Biochemist: The target is the probable Fe(2+)-trafficking protein from bacteria.

Target sequence: MARMVFCQVLKREAPALEEAPYPGELGQRIIDNVSAEGWKQWLERLTTIINENRLSTADPGSLELIEKHMIGFLFDEGDYGGLPSGFVPQGQKK

Starting binder: GDEDEELEEMKAMLDKKIKKARKKYRKNKKARKALKRFKRRMKRTKSPEAIIMLFLGFQVFQRQA

Folding the sequences together gives this model.
Amino acid sequence: MARMVFCQVLKREAPALEEAPYPGELGQRIIDNVSAEGWKQWLERLTTIINENRLSTADPGSLELIEKHMIGFLFDEGDYGGLPSGFVPQGQKK
Amino acid sequence: GDEDEELEEMKAMLDKKIKKARKKYRKNKKARKALKRFKRRMKRTKSPEAIIMLFLGFQVFQRQA
């Protein structure tokens, strides 16, 4: 019986990852809140992000940018998360 | 094809980093356990995207070690 988590990507319960896919507190947050399918969707999105931004794994800056995109995709927060309609720091005031 | 060769090159690069880190952290059980996990995952990955995430995770590990 696979362990279940409420997946923040899918917005429903789904089978969890077998182990944290990332080190540290962020890795723990991922395994507790992202399903195996949600993680697979992130990996598919990662391909697009790399191509659109011409990122290279040999560049530590590219790796840091990937981390920021991951947080935005998985948890809808940070620099690359969806912007809430009530919060727009540039171009629109609330 | 070219993707398979690139994936194997990426694995070789990561393996070299893991071996170097295992020497550096020989007496640190927590670090050795983490490095075994990186090695196991590296060996099992079949996808460039997954190996990229291992490189990123390893970079984070090095900053925290």

Every structure and outcome here comes from computational prediction, with no binding measured.

The first mutant swaps two residues in the binder's third helix, F55L and Q59H. Phe55 grazes target Leu63, and Gln59 rests against target Pro60 and Leu63. I'm curious whether the target is predicted to be held more firmly.

Structural biologist: Yes, more firmly, and the mutant becomes the parent sequence. His59 keeps those contacts and adds a hydrogen bond to target Glu64, which may explain the gain. But Leu55 also brushes target Thr57 and Leu63, and binder Met13 now meets target Ala58, so neither swap can take sole credit.

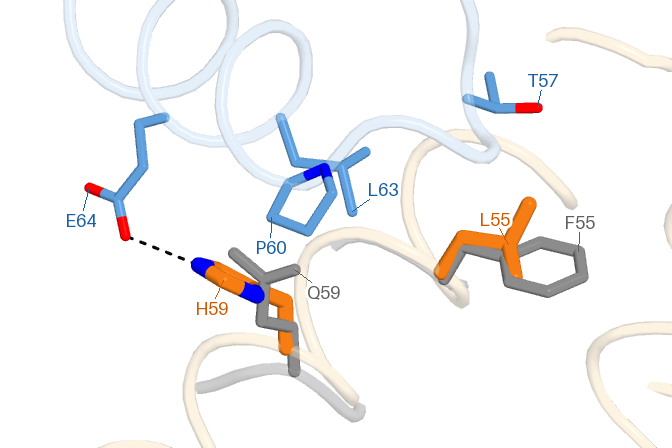
F55L and Q59H, with old side chains in gray, new ones in orange, and target Thr57, Pro60, Leu63 and Glu64 in blue. The close-ups each come from a single predicted structure, whose polar contacts are dashed; only those that persist from model to model count as bonds in the text.

Biochemist: Binder Leu56 nestles against target Tyr22, Leu63, Ile66 and Glu67, while binder Arg63 forms a salt bridge with target Glu64. How would L56I with R63E change predicted engagement?

Structural biologist: It weakens engagement, so the parent sequence stays. Ile56 loses target Glu67, binder Glu63 finds no stable partner, and binder Met13 leaves target Ala58. Putting a negative charge near the target's glutamates is a likely cost.

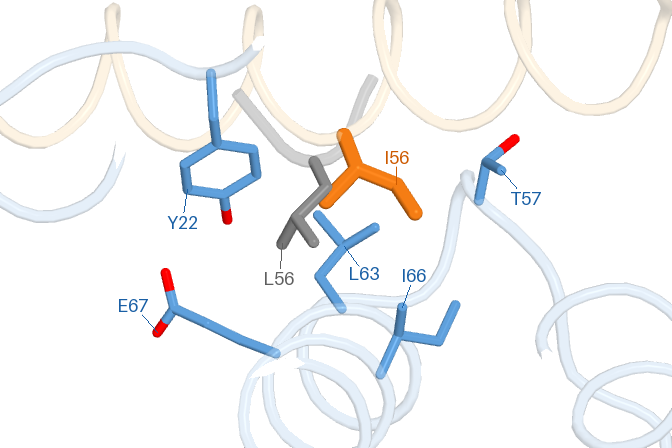
L56I beside target Tyr22, Leu63, Ile66 and Glu67.

Biochemist: Binder Glu49, in the third helix, touches target Leu43 and hydrogen-bonds to target Thr47. Is E49H neutral in the model when paired with L56E, at that same leucine?

Structural biologist: No, it's highly detrimental, and we drop it. The binder cannot be placed reliably, so there are no new contacts to read. I suspect a carboxylate at 56 suits neither the greasy patch nor target Glu67, though E49H may contribute.

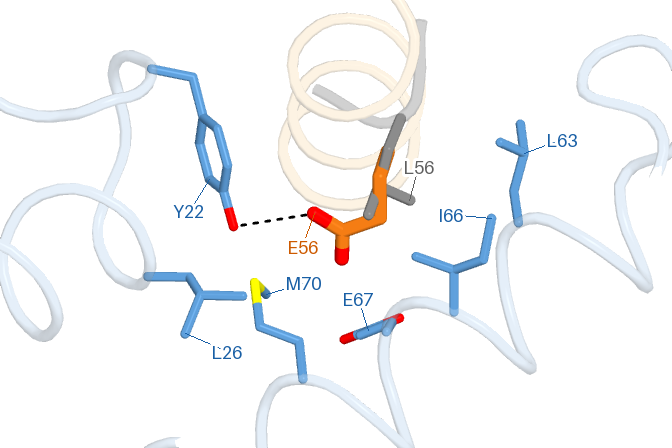
L56E among target Tyr22, Leu63, Ile66 and Glu67.

Biochemist: Arg41, in the binder's second helix, lies against target Glu19, forms a salt bridge with it, and hydrogen-bonds to the backbone of target Ala20. Does R41I, with L56S and R63Q, strengthen or weaken the predicted complex?

Structural biologist: It weakens it greatly and is discarded. Again, no trustworthy arrangement emerges. Removing two positive charges and putting a small polar group at a hydrophobic site could each do harm.

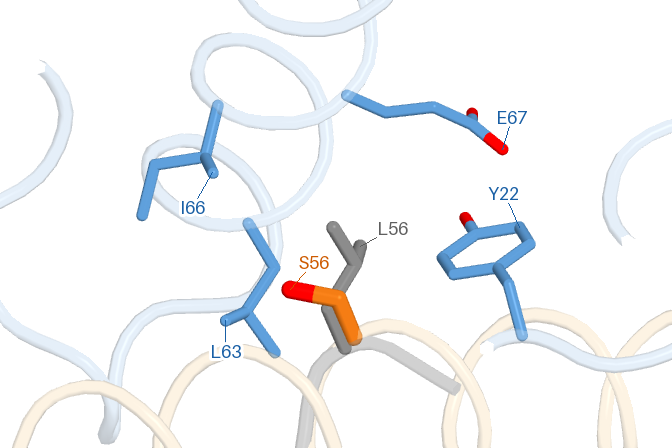
L56S near target Tyr22, Leu63, Ile66 and Glu67, with the mutant laid onto the earlier design's pose.

Biochemist: Now take M10L, L56V and Q62E. Met10, in the binder's first helix, touches target Thr57, Leu56 occupies its patch, and Gln62 has no lasting contact. Tell me whether this raises, lowers or preserves predicted binding.

Structural biologist: It raises it, giving a new parent sequence. Leu10 still touches target Thr57, Val56 keeps the leucine's partners, and Glu62 stays free. Binder Val60 actually loses target Pro23. A smaller hydrophobic residue seems sufficient at 56, but the contacts don't explain the gain.

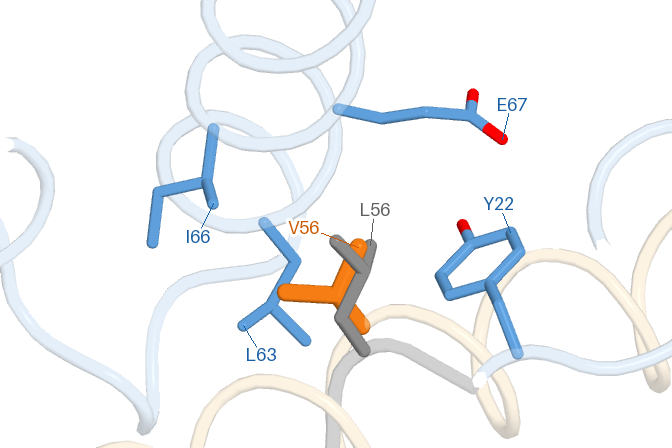
L56V against target Tyr22, Leu63, Ile66 and Glu67.

Biochemist: Binder Ile52 sits against target Leu46, Ile50 and Thr57. Binder His59 touches target Pro60, Leu63 and Glu64, hydrogen-bonding to that glutamate. Would you expect I52Y with H59L to hold the target more firmly than the parent sequence does?

Structural biologist: No, far less firmly in the model, so we leave it. Tyr52 trades target Leu46 for Ile66 and hydrogen-bonds to the backbone of target Thr57, while Leu59 retains only target Leu63. The ring may fit poorly, and the new hydrogen bond comes alongside the loss of the histidine's.

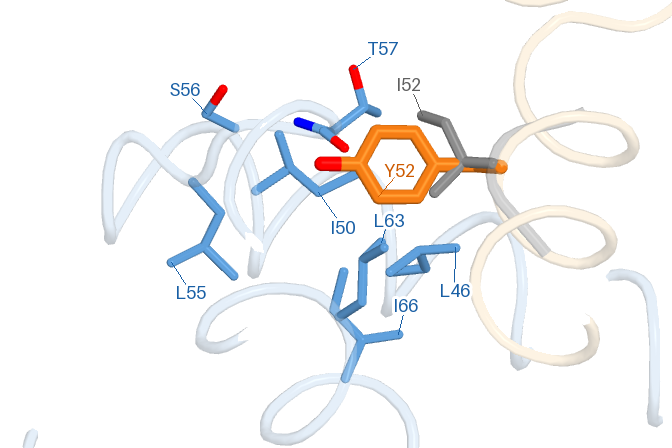
I52Y with target Leu46, Ile50, Thr57 and Ile66.

Biochemist: Binder Met13 now only skims target Thr57, and binder Gln64 has no regular partner. How would M13E with Q64N change modelled engagement?

Structural biologist: It strengthens engagement, and both swaps join the parent sequence. Glu13 settles against target Thr57 and hydrogen-bonds to it, while Asn64 remains unengaged. A polar partner plausibly suits that loop threonine, though this pair can't establish the cause.

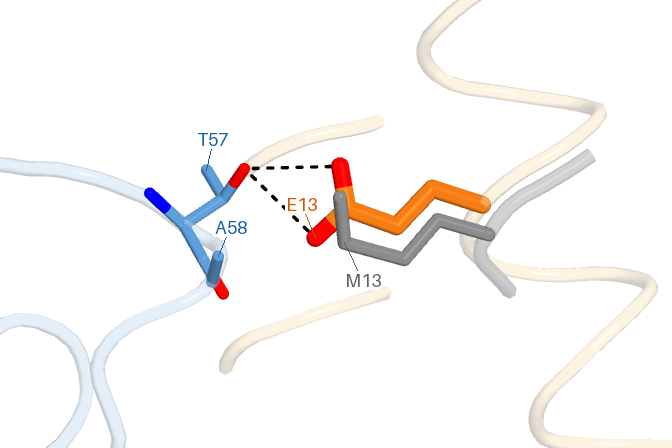
M13E next to target Thr57 and Ala58.

Biochemist: Phe38, in the binder's second helix, lightly touches target Pro23. Gly57, in the third, just reaches target Tyr22 and Pro23. Is F38Y with G57N predicted to be neutral?

Structural biologist: No, it's strongly detrimental and isn't kept. Tyr38 presses on target Pro23, while Asn57 meets target Tyr22 and Pro23 and hydrogen-bonds to the backbone of target Pro21. Despite the added contact, a side chain at 57 may crowd a loop that glycine lets approach closely.

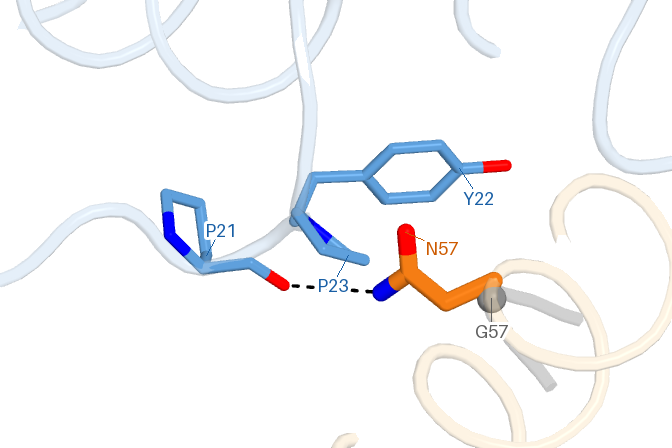
G57N beside target Pro21, Tyr22 and Pro23.

Biochemist: Binder Glu13 and Glu49 hydrogen-bond to target Thr57 and Thr47, respectively. Does E13F with E49V strengthen or weaken the computed complex?

Structural biologist: It weakens it sharply, so both glutamates stay. Phe13 shifts to target Ala58, Val49 touches target Leu43 and Leu46, and binder Ile52 loses that Leu46. Neither new side chain can hydrogen-bond, and hydrophobic contact apparently doesn't compensate.

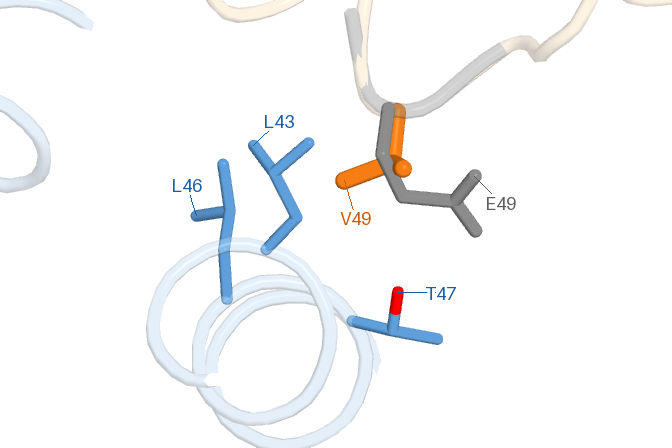
E49V near target Leu43, Leu46 and Thr47.

Biochemist: Consider E13R and G57D, replacing the binder's glutamate at target Thr57 and its glycine by target Tyr22 and Pro23. Is predicted binding raised, lowered or preserved?

Structural biologist: It's lowered a great deal, and the parent sequence stands. Arg13 still hydrogen-bonds to target Thr57 but leans on target Ala58, and binder Leu55 loses that threonine. Asp57 pushes against target Tyr22 and Pro23, where crowding and a partly buried charge could both hurt.

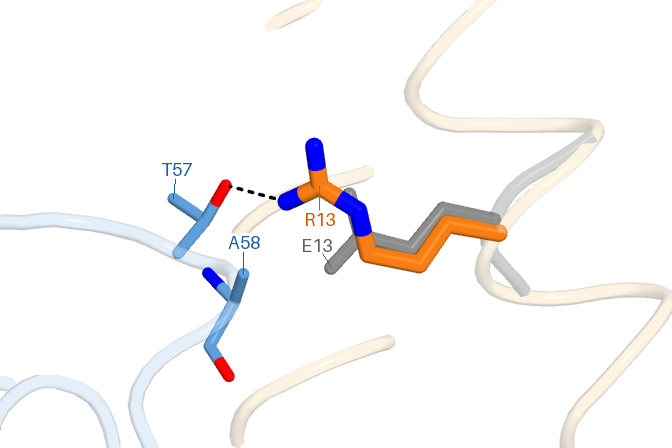
E13R with target Thr57 and Ala58.

Biochemist: Arg44, in the binder's second helix, makes only glancing contact with target Glu19. I wonder whether R44K, with G57V at that same glycine, gives a firmer predicted hold.

Structural biologist: No, a looser one, and we pass on it. Lys44 remains marginal, while Val57 contacts target Tyr22 and Pro23. Binder Met53 loses target Met70, and binder Glu13 no longer rests on target Thr57. Every mutant replacing the binder's Gly57 has fallen behind, suggesting that space there is tight.

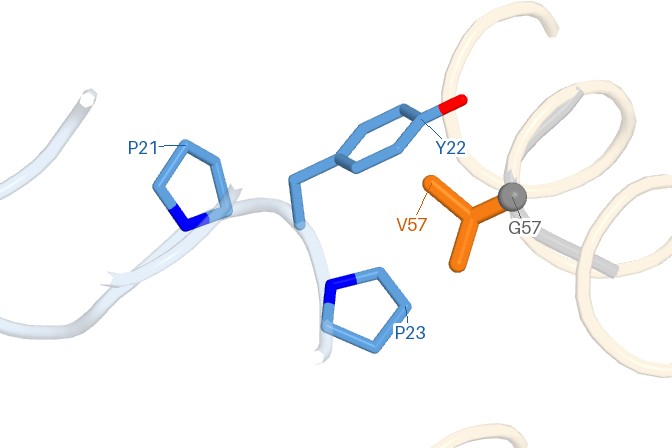
G57V by target Pro21, Tyr22 and Pro23.

Biochemist: In the current parent sequence, Arg41 hydrogen-bonds to the backbone of target Ala20, and Arg63 pairs with target Glu67. How would R41I with R63D change predicted engagement?

Structural biologist: It weakens engagement severely and is rejected. Ile41 merely brushes target Glu19, Ala20 and Pro21, and Asp63 has no consistent contact. Binder Phe38 gains target Pro23 and binder Met53 gains target Ile66, while binder Glu13 eases off target Thr57. The lost hydrogen bond and reversed charge probably dominate.

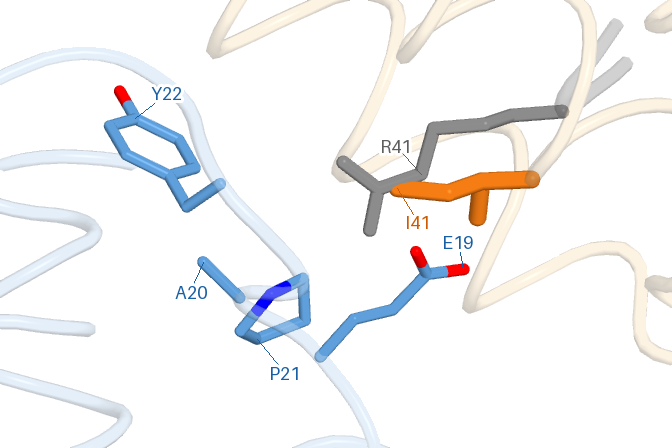
R41I alongside target Glu19, Ala20 and Pro21.

Biochemist: Suppose R41I comes with V56K instead, replacing the valine against target Tyr22, Leu63, Ile66 and Glu67. Is that neutral for modelled binding?

Structural biologist: No, it's very detrimental, so the parent sequence remains. The binder docks differently: Ile41 lands on target Tyr22, Pro23 and Leu63, while Lys56 moves to target Leu46 and Ile50 and hydrogen-bonds to target Thr47. The original patch seems inhospitable to either charge.

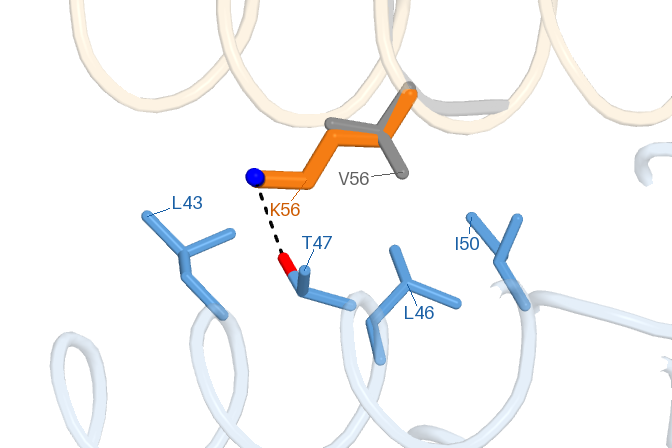
V56K near target Leu46, Thr47 and Ile50, with the old binder laid onto the new pose.

Biochemist: Take F38Y with R41K, changing the binder's ring near target Pro23 and its arginine at target Ala20. Does that strengthen or weaken the predicted complex?

Structural biologist: It weakens it, and neither swap is retained. Tyr38 hardly reaches target Pro23, while Lys41 keeps the backbone hydrogen bond and touches target Glu19. The contacts offer no clear reason for the decline.

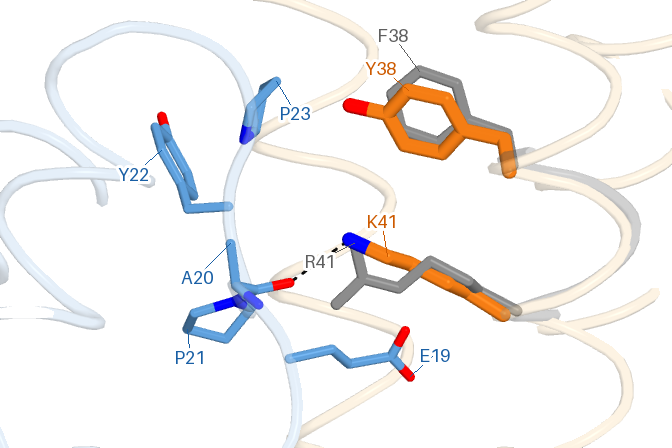
R41K and F38Y along the target loop from Glu19 to Pro23.

Biochemist: I52A shortens the binder's side chain against target Leu46, Ile50 and Thr57, and R63L replaces its salt-bridge partner for target Glu67. Say whether they raise, lower or preserve predicted binding.

Structural biologist: They lower it steeply and are set aside. The binder adopts another orientation, with Ala52 at target Tyr22 and Pro23, and Leu63 at target Lys40, Leu43 and Glu44. Losing both hydrophobic bulk and a charge pair probably undermines the original fit.

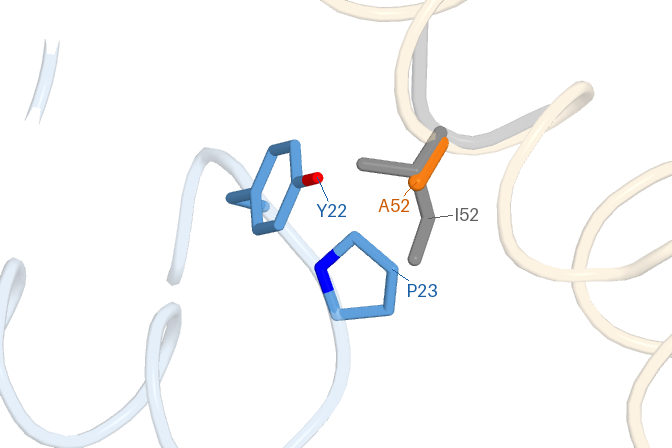
I52A by target Tyr22 and Pro23, with the old binder laid onto the new pose.

Biochemist: E13D shortens the binder's hydrogen-bond partner for target Thr57, and F38L replaces the ring skimming target Pro23. I'm curious whether the modelled grip is firmer.

Structural biologist: No, about as firm, so we keep the parent sequence. Neither Asp13 nor Leu38 maintains contact with the target. That suggests the hydrogen bond from binder Glu13 is dispensable and binder Phe38 adds little.

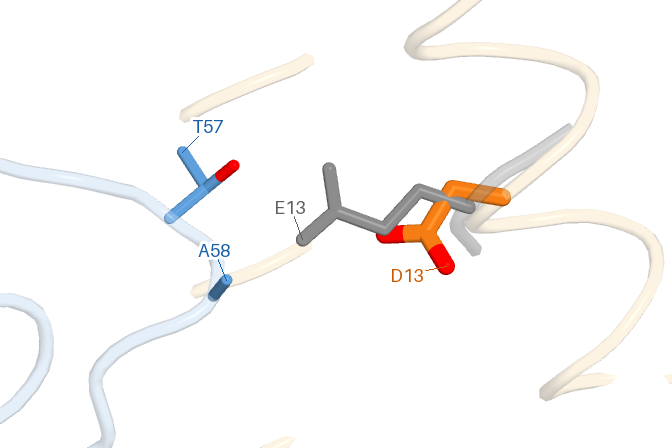
E13D near target Thr57 and Ala58.

Biochemist: Asp2, at the start of the binder's first helix, has no stable target contact, and binder Arg44 grazes target Glu19. How would D2P with R44K change predicted engagement?

Structural biologist: It strengthens engagement, and both swaps are kept. Lys44 forms a salt bridge with target Glu19, as does binder Arg37, which also hydrogen-bonds to the backbone of target Ala20. Pro2 has no lasting contact. The charge pairs may explain the gain, but Lys44 made no such bridge alongside G57V, so context seems to matter.

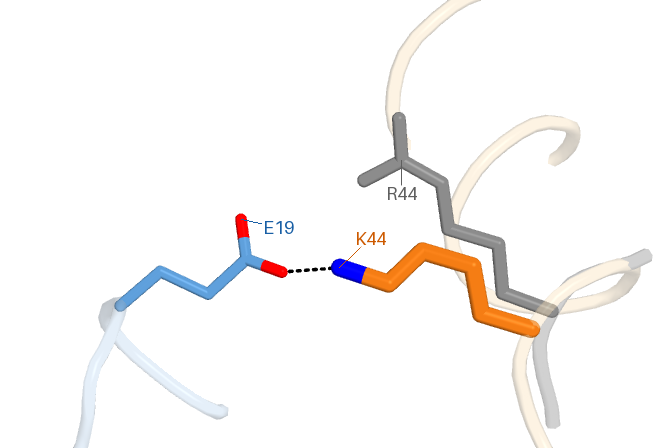
R44K beside target Glu19.

Biochemist: Which design comes out best overall?

Structural biologist: That one, with a confidently modelled interface and predicted binding far better than at the start. It carries D2P, M10L, M13E, R44K, F55L, L56V, Q59H, Q62E and Q64N.

Final binder: GPEDEELEELKAELDKKIKKARKKYRKNKKARKALKRFKRRMKKTKSPEAIIMLLVGFHVFERNA

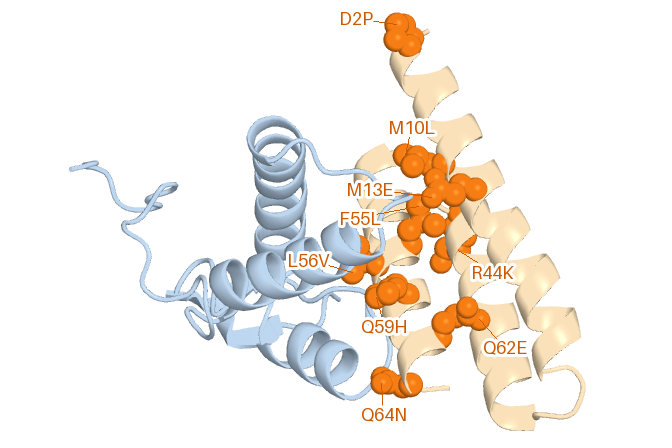
The final complex, with the target in pale blue, the binder in pale orange, and side chains that differ from the start as orange spheres.

Biochemist: So what does this target want from a binder?

Structural biologist: The predictions favor a hydrophobic center on the binder's third helix. Ile52 covers target Leu46, Ile50 and Thr57, and Val56 meets target Tyr22, Leu63, Ile66 and Glu67. Between them, Met53, which is never varied, contacts target Tyr22, Trp39, Trp42, Leu46 and Met70.

Around that center they favor complementary polar groups. Binder Arg37, Arg41 and Lys44 face target Glu19, binder Arg63 pairs with target Glu64 and Glu67, and binder Glu49 and His59 hydrogen-bond to target Thr47 and Glu64, respectively. Binder position 13 appears to accept either acidic residue.

Since the swaps always come in groups, the cautions are inferences. On the binder, the predictions argue against polar or charged residues at 56, much larger or smaller ones at 52, replacing Gly57, and giving up the arginines at 41 and 63 or the hydrogen bonds at 49 and 59.